# Mutating a nanobody against ferrous iron transport protein A

The target was ferrous iron transport protein A from Desulfovibrionaceae: MDRREDDNRTHLGAIAPGGQCTVARVGCDGCLGQRLGDLGLVPGETVTVVRNAPLRDPIEIKVSGFLVSLRRCEASLVEVTAK

The starting nanobody (both chains numbered sequentially): QVQLQESGGGLVQAGGSLRLSCAASGNISSIYSTGWYRQAPGKERELVASIDDDGDTDYADSVKGRFTISRDNAKNTVYLQMNSLKPEDTAVYYCAAEPLWYVRRPDIPLEESFYWGQGTQVTVSS

Predicted structure:
């Protein structure tokens, strides 16, 4: 679908270490979606990927002043706009 | 809560082999990966080898080709087979398990979120 709101739409798992992004949408519901939202992963929130290295699956992100672990499969469900 | 119990350490001559075991108990479904770390006197603790829940492994450059990490899911045990041991491998070896989920403050080291064993001494004599 053609969306004109932002040309840099991707997912959180694709953001390199040190990269910042803004949450556009969380593509899951139920307990996982609620948990991601409780961690601050909600539309409009700024996220920094701290670590995304082969030795570390899960990835580590900074959101709302905290460092949070996510599996790559979980991160792929978080749609973001890269900065 | 997860508890980790290491075993298999000891004294061995250079060129020898040892197998370390790390048995996990408690809420083991909360573990994402298990690894072996070592700390020699006067040195920083370093990662030796790790294995994740998909079976993917990684090794420190200093042990590649000599050490093998493996997992027995039926026994909830992770092994480190250490071959061609050198005096430089002398250290306390710790088993550590990375939790599937964590939240931490930026000033707290990541490793404080891990579950740690008590350590087992490996001594390699020349």
């Amino acid at each position: 679908m053609d969306r004109r709101e932002d040309d840099n739409r991707t997912h959180l798992g694709a953001i390199a270490p040190g990269g910042q992004c803004t949450v556009a949408r969380v593509g899951c519901d139920g307990c996982l979606g609620q948990r991601l939202g409780d961690l601050g992963l909600v539309p409009g929130e700024t996220v920094t990927v701290v670590r995304n290295a082969p030795l570390r699956d899960p990835i580590e992100i900074k959101v709302s002043g905290f460092l949070v672990s996510l599996r790559r499969c979980e991160a792929s469900l978080v749609e973001v706009t890269a900065k | 809560q997860v508890q980790l119990q290491e075993s298999g350490g000891g004294l061995v001559q250079a060129g020898g082999s040892l197998r370390l075991s790390c048995a996990a108990s408690g809420n083991i479904s909360s573990i994402y990966s298990t690894g072996w770390y070592r700390q020699a006197p006067g040195k920083e603790r370093e990662l030796v080898a790790s294995i994740d829940d998909d079976g993917d492994t990684d090794y420190a450059d200093s042990v590649k080709g000599r050490f093998t990490i493996s997992r027995d899911n039926a026994k909830n045990t992770v092994y480190l087979q250490m071959n061609s041991l050198k005096p430089e491998d002398t250290a306390v070896y710790y088993c550590a398990a990375e939790p599937l989920w964590y939240v931490r403050r930026p000033d707290i080291p990541l490793e404080e979120s891990f579950y740690w064993g008590q350590g087992t001494q490996v001594t390699v004599s020349s």

All structures and binding effects here were predicted computationally, not measured.

## Candidate 1

The binder's mutations were D to Y at position 58 and L to E at position 110. D58 had no consistent target contact, and L110 only grazed target R51 and E60. Once both were introduced, the nanobody became a weaker predicted binder, so the starting design remained the parent sequence. No reliable pose emerged, and such sparse original contacts hardly explained the loss.

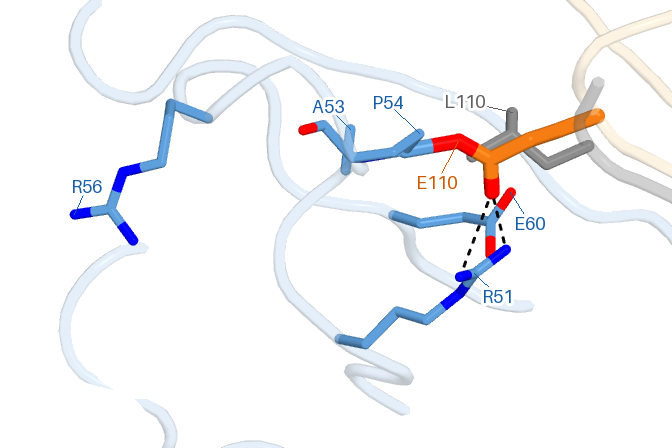
L to E at position 110 near target R51 and E60, with the old side chain gray, the new one orange and target residues blue. In every panel, a dashed line is a polar contact in that particular model; the discussion ignores those that don't recur across predictions.

## Candidate 2

This combined D to T at position 53, L to Y at position 100 and L to M at position 110. D53 formed a salt bridge with target R71, L100 packed against R71 and hydrogen-bonded through its backbone to target S69, and L110 was peripheral. With these introduced, binding was expected to weaken. The pose was uncertain; tyrosine may have been too bulky beside R71.

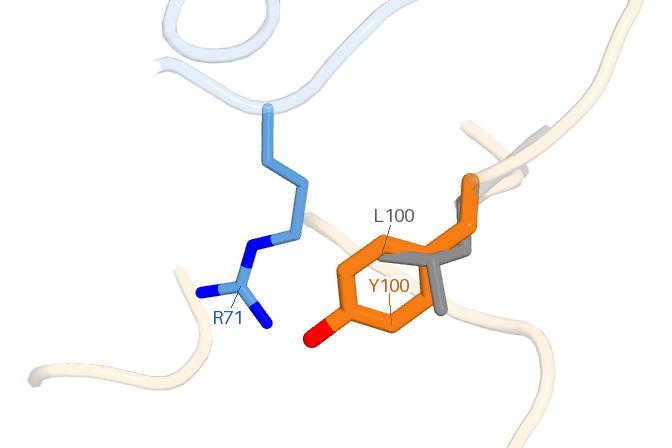
L to Y at position 100 beside target R71, with the variant overlaid on the earlier pose.

## Candidate 3

The mutations were W to L at position 101 and R to H at position 104. W101 lay against target L32, R35, L39 and E74. R104 made a salt bridge with target E60, plus packing and a backbone hydrogen bond with target L67. Their predicted effect was to weaken binding. No dependable pose resulted, but histidine, shorter and mostly neutral, probably could not maintain the salt bridge.

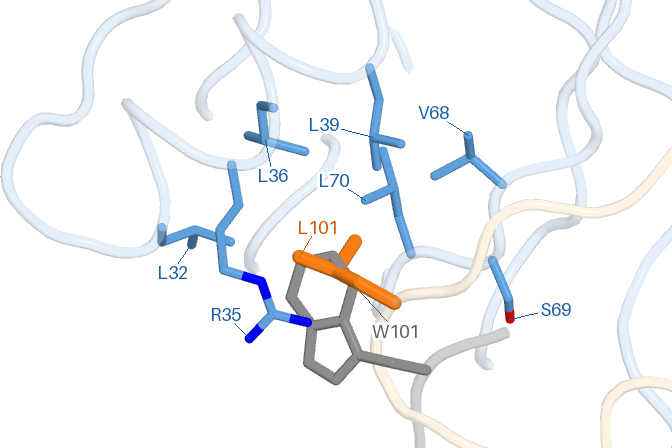
W to L at position 101 among target L32, R35, L36 and L39.

## Candidate 4

The binder was altered by D to R at position 53, replacing target R71's salt-bridge partner, and W to F at position 101, against the target's helical patch. Its predicted grip tightened, and this became the parent sequence.

R53 sat near the like-charged R71, F101 merely brushed target S69, and binder Y32 gained packing against target R56. These contacts did not explain the gain, though the salt bridge was evidently dispensable.

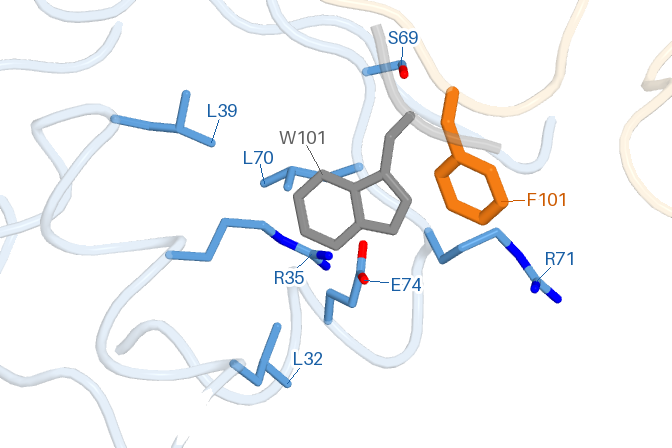
W to F at position 101 near target R35, L39 and S69.

## Candidate 5

This paired D to R at position 52 with Y to S at position 102. D52 had no regular contact, while Y102 packed and hydrogen-bonded with target E60 and S69, the latter through its backbone. Against the parent sequence, the predicted advantage went to the parent by a wide margin. No credible pose formed; losing the ring's contacts may have mattered in this background.

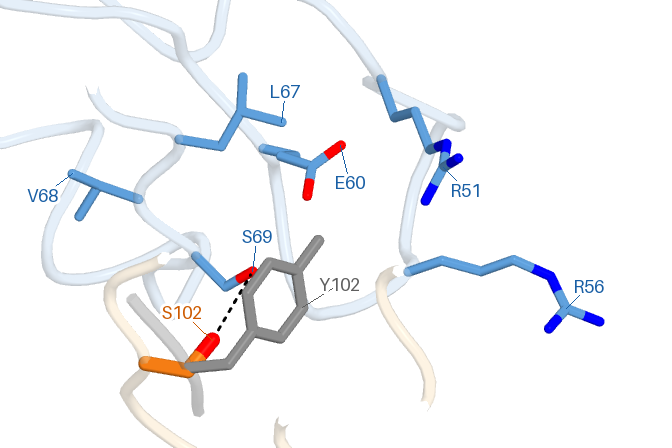
Y to S at position 102 near target E60 and S69.

## Candidate 6

The mutations were Y to L at position 32, D to R at position 52 and L to S at position 100. Y32 rested on target R56, D57 and P58, and D52 lacked a stable contact. L100 touched target P58 and R71 and bonded to S69 through its backbone. Once these were introduced, the nanobody became a tighter predicted binder and the new parent sequence.

Binder L32 still covered D57 and P58, and S100 kept the S69 bond and R71 packing. R52 packed against R56 despite their like charges and hydrogen-bonded to D57's backbone. Binder S29 and Y102 gained hydrogen bonds to target R71 and R51, respectively. Smaller side chains may have let this target loop settle closer, though no mutation was isolated.

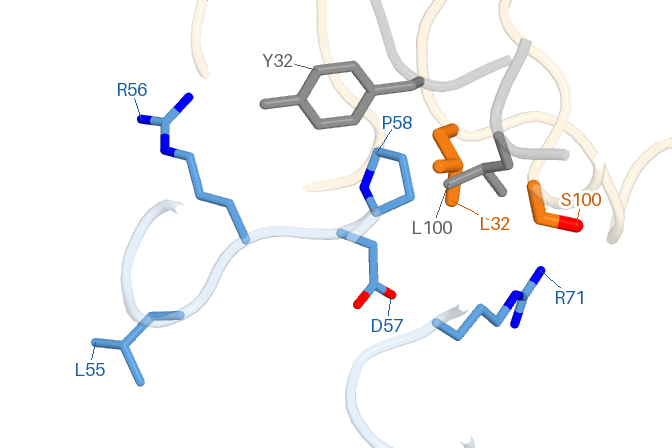
Y to L at position 32 and L to S at position 100 near target D57, P58 and R71.

## Candidate 7

Next came F to V at position 101 and Y to W at position 102. F101 now packed against target R35 and L39, while Y102 hydrogen-bonded to target R51, E60 and S69. With both introduced, binding was expected to weaken sharply. The pose was unresolved; valine may have fallen short of the helix, or tryptophan crowded the strands.

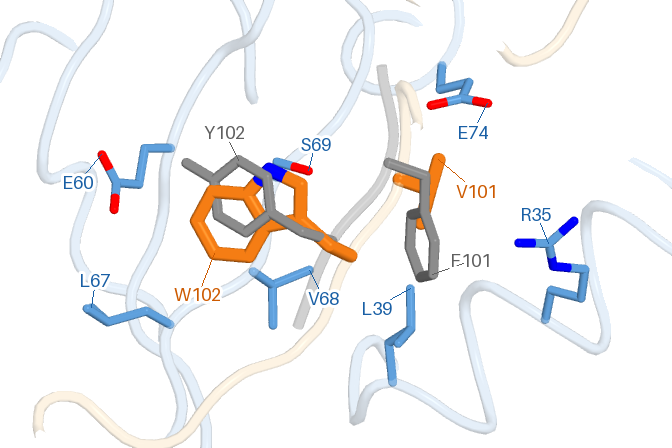
F to V at position 101 and Y to W at position 102 near target R35, L39, E60 and S69.

## Candidate 8

This carried R to K at position 104, target E60's salt-bridge partner, and L to I at position 110, at the interface's edge. What they did to predicted binding was weaken it greatly. No trustworthy pose appeared. Lysine kept the charge, so arginine's reach and branched hydrogen-bonding group may have mattered.

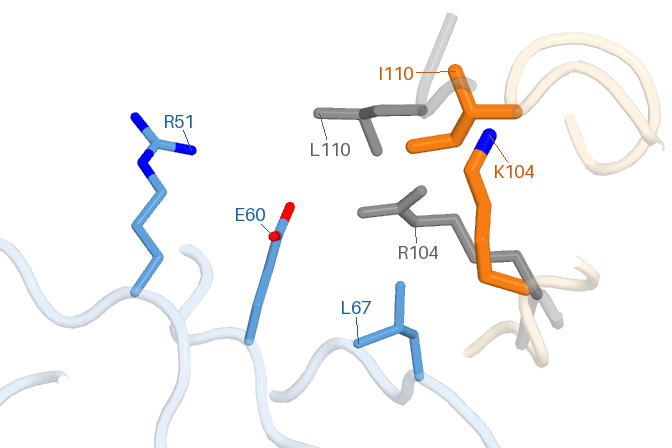
R to K at position 104 and L to I at position 110 near target R51, E60 and L67.

## Candidate 9

The binder received E to F at position 98, S to P at position 100 and Y to E at position 102. E98 skimmed target R51 and P58, S100 and Y102 both bonded to target S69, and Y102 also to E60. Its modelled grip loosened drastically, leaving no clear pose. Proline might have distorted the backbone, and glutamate could have repelled E60.

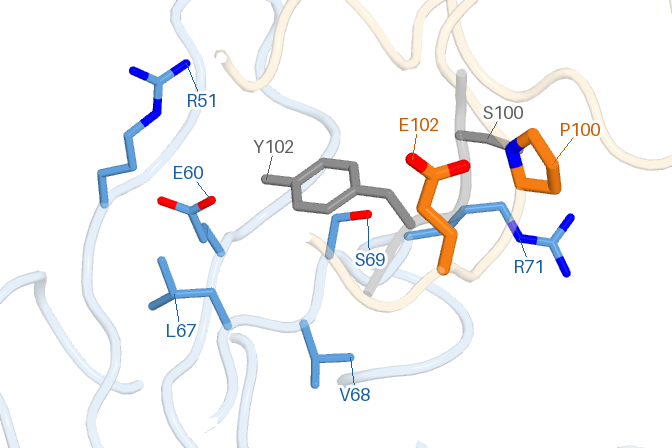
S to P at position 100 and Y to E at position 102 near target E60, S69 and R71.

## Candidate 10

The mutations were L to H at position 32 and V to M at position 103. Binder L32 covered target D57 and P58, and V103 nestled against target L39, F66 and V68. In the predicted comparison, the parent sequence won easily. The candidate lacked a convincing pose; methionine may have overfilled a hydrophobic spot suited to valine.

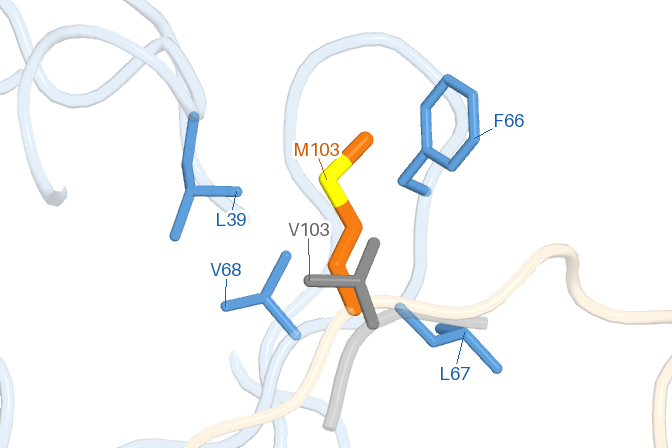
V to M at position 103 against target L39, F66 and V68.

## Candidate 11

This joined R to D at position 52 with R to P at position 105. R52 engaged target R56 and D57, and R105 leaned on target F66. Once both were introduced, the nanobody became a far weaker predicted binder, with no settled pose. Aspartate probably could not reach D57's backbone, and proline may have strained CDR3.

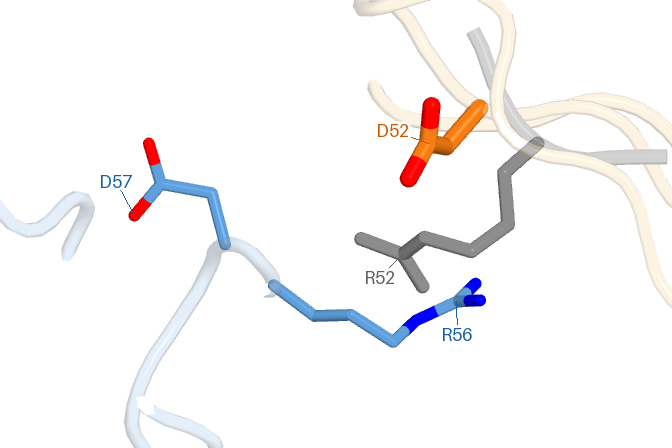
R to D at position 52 near target R56 and D57.

## Candidate 12

Here the mutations were L to R at position 32, over target D57 and P58, and F to L at position 101, against target R35 and L39. With these in place, binding was expected to fall steeply. The pose was unreliable. Leucine had now appeared at 101 in two losing candidates, suggesting a preference for an aromatic ring, though it was never tested alone.

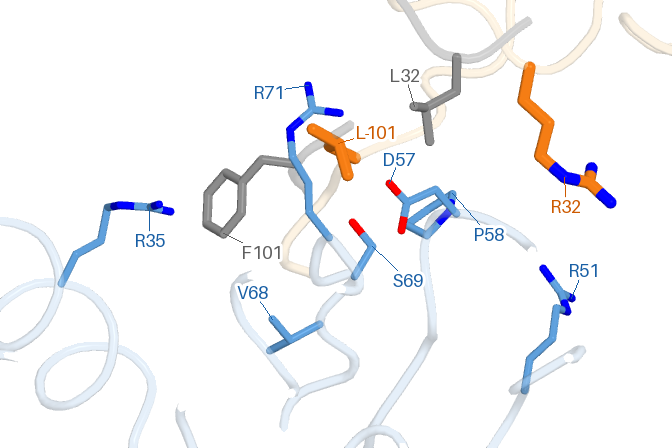
L to R at position 32 and F to L at position 101 near target R35, D57 and P58.

## Candidate 13

This combined V to Y at position 103, which faced target L39, F66 and V68, with L to S at the peripheral position 110. Their computed effect was to weaken binding severely. No firm pose emerged; like methionine, tyrosine was plausibly too large for valine's place.

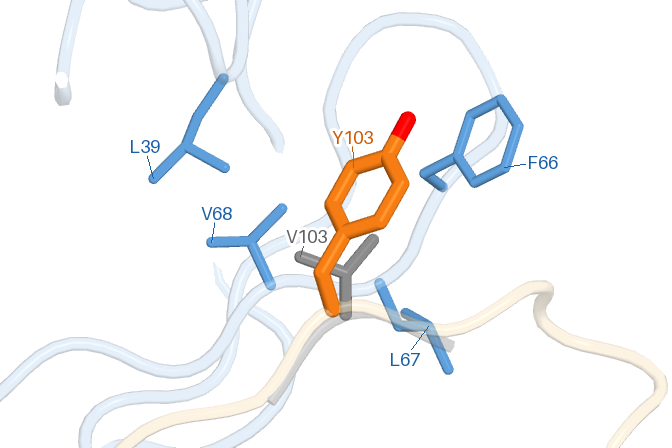
V to Y at position 103 against target L39, F66 and V68.

## Candidate 14

The binder was altered by L to R at position 32, S to D at position 100 and R to H at position 104. The old residues contacted target D57 and P58, S69 and R71, and E60 and L67, respectively. Its predicted grip loosened greatly, with no dependable pose. Losing the E60 salt bridge was again a likely contributor.

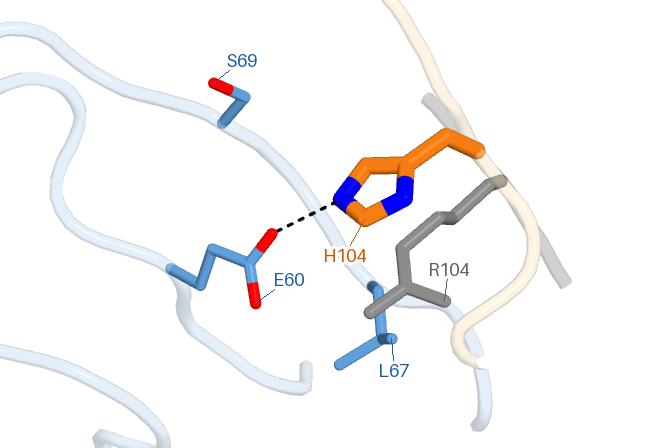
R to H at position 104 near target E60 and L67.

## Candidate 15

The mutations were R to D at position 52, which touched target R56 and D57, and R to K at position 105, which touched target F66. Compared with the parent sequence, the candidate was at a large predicted disadvantage. Its pose was indeterminate. Even a conservative partner mutation gave this result, pointing toward R52's importance in this background.

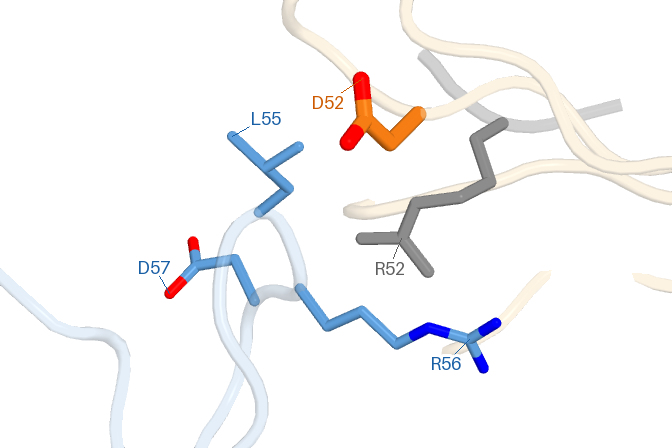
R to D at position 52 near target L55, R56 and D57.

## Candidate 16

This paired Y to S at position 102 with F to Y at position 114. Y102 bonded to target R51, E60 and S69, while F114 had no lasting contact. Once both were introduced, the nanobody became a tighter predicted binder and replaced the parent sequence.

S102 kept only the backbone-to-backbone bond with S69, Y114 stayed off the target, and binder S100 lost its S69 bond. Binder F101 gained packing against target V68, and P106 against target G65. Removing the ring may have let CDR3 reseat. The same serine had appeared in candidate 5, so its effect apparently depended on the surrounding mutations.

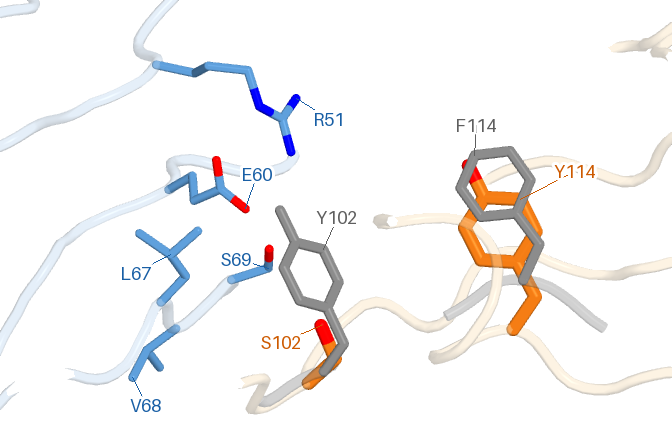
Y to S at position 102 and F to Y at position 114, shown with target R51, E60 and S69.

## Candidate 17

Next came S to G at position 100 and L to F at position 110. S100 now hydrogen-bonded and packed with target R71, while L110 remained marginal. With both introduced, binding was expected to weaken greatly. No clear pose formed; glycine may have sacrificed R71 contact and made the loop floppier.

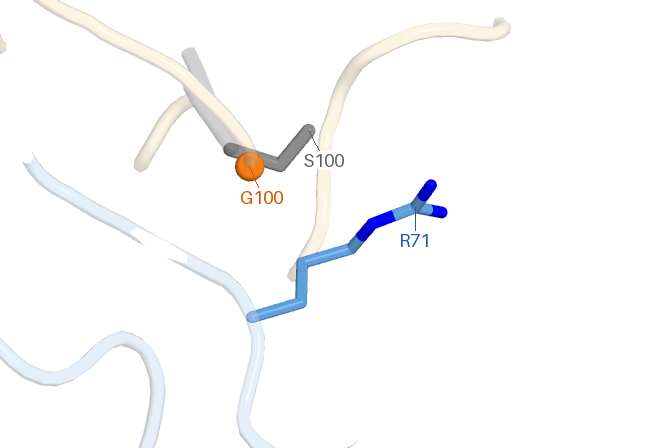
S to G at position 100 beside target R71.

## Candidate 18

The mutations were S to T at position 102 and R to V at position 104. Their backbones paired with target S69 and L67, respectively, and R104 also bridged to target E60. What they did to modelled binding was weaken it sharply. The pose was uncertain, but valine could not have supplied the salt bridge.

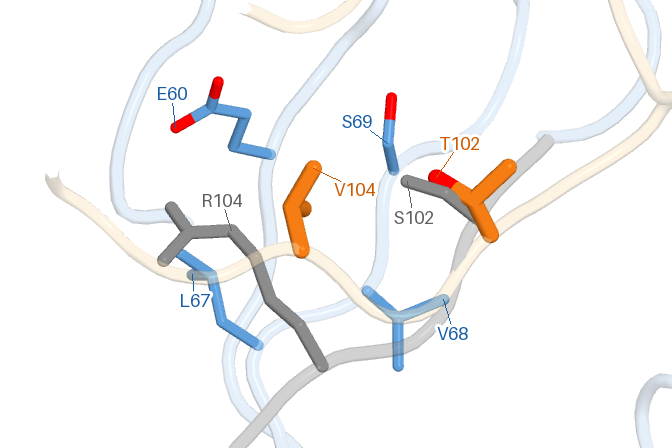
S to T at position 102 and R to V at position 104 near target E60, L67 and S69.

## What the predictions favored

Candidate 16, carrying forward the mutations of candidates 4 and 6, was the best overall. It was predicted to bind far better than the start, with a moderately confident interface: QVQLQESGGGLVQAGGSLRLSCAASGNISSILSTGWYRQAPGKERELVASIRRDGDTDYADSVKGRFTISRDNAKNTVYLQMNSLKPEDTAVYYCAAEPSFSVRRPDIPLEESYYWGQGTQVTVSS

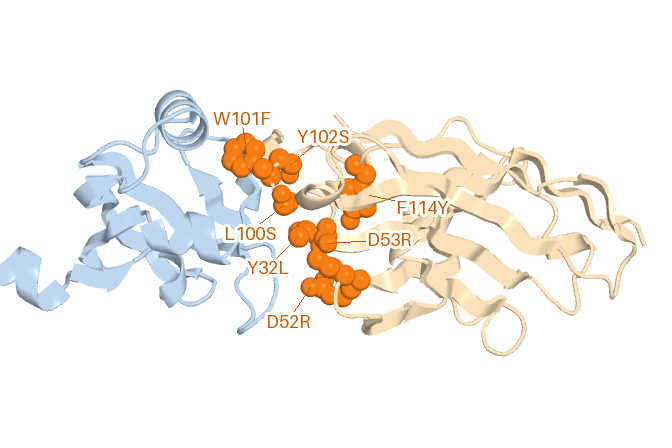
The final complex, with the target pale blue, the binder pale orange and mutated side chains as orange spheres.

The predictions favored a CDR3 that paired its backbone, at 102 and 104, with target S69 and L67. Around that pairing, they favored phenylalanine at 101 against target R35, L36, L39, V68 and L70, compact valine at 103, and arginine at 104 for target E60. Binder R105 and P106 covered target F66, G65 and L67. Small, polar serine suited 100, beside target R71, and also 102 in the final background.

At the target's R56–P58 loop, they favored binder L32 for packing and R52 for backbone hydrogen bonding, with binder D56 forming a salt bridge to target R56.

The changes to avoid were non-aromatic residues at 101, larger ones at 103, histidine or arginine at 32, and replacing R104 or, once installed, R52. Every candidate that mutated L110 also lost, despite its minimal contact. Because mutations always came in groups, these preferences remained inferences.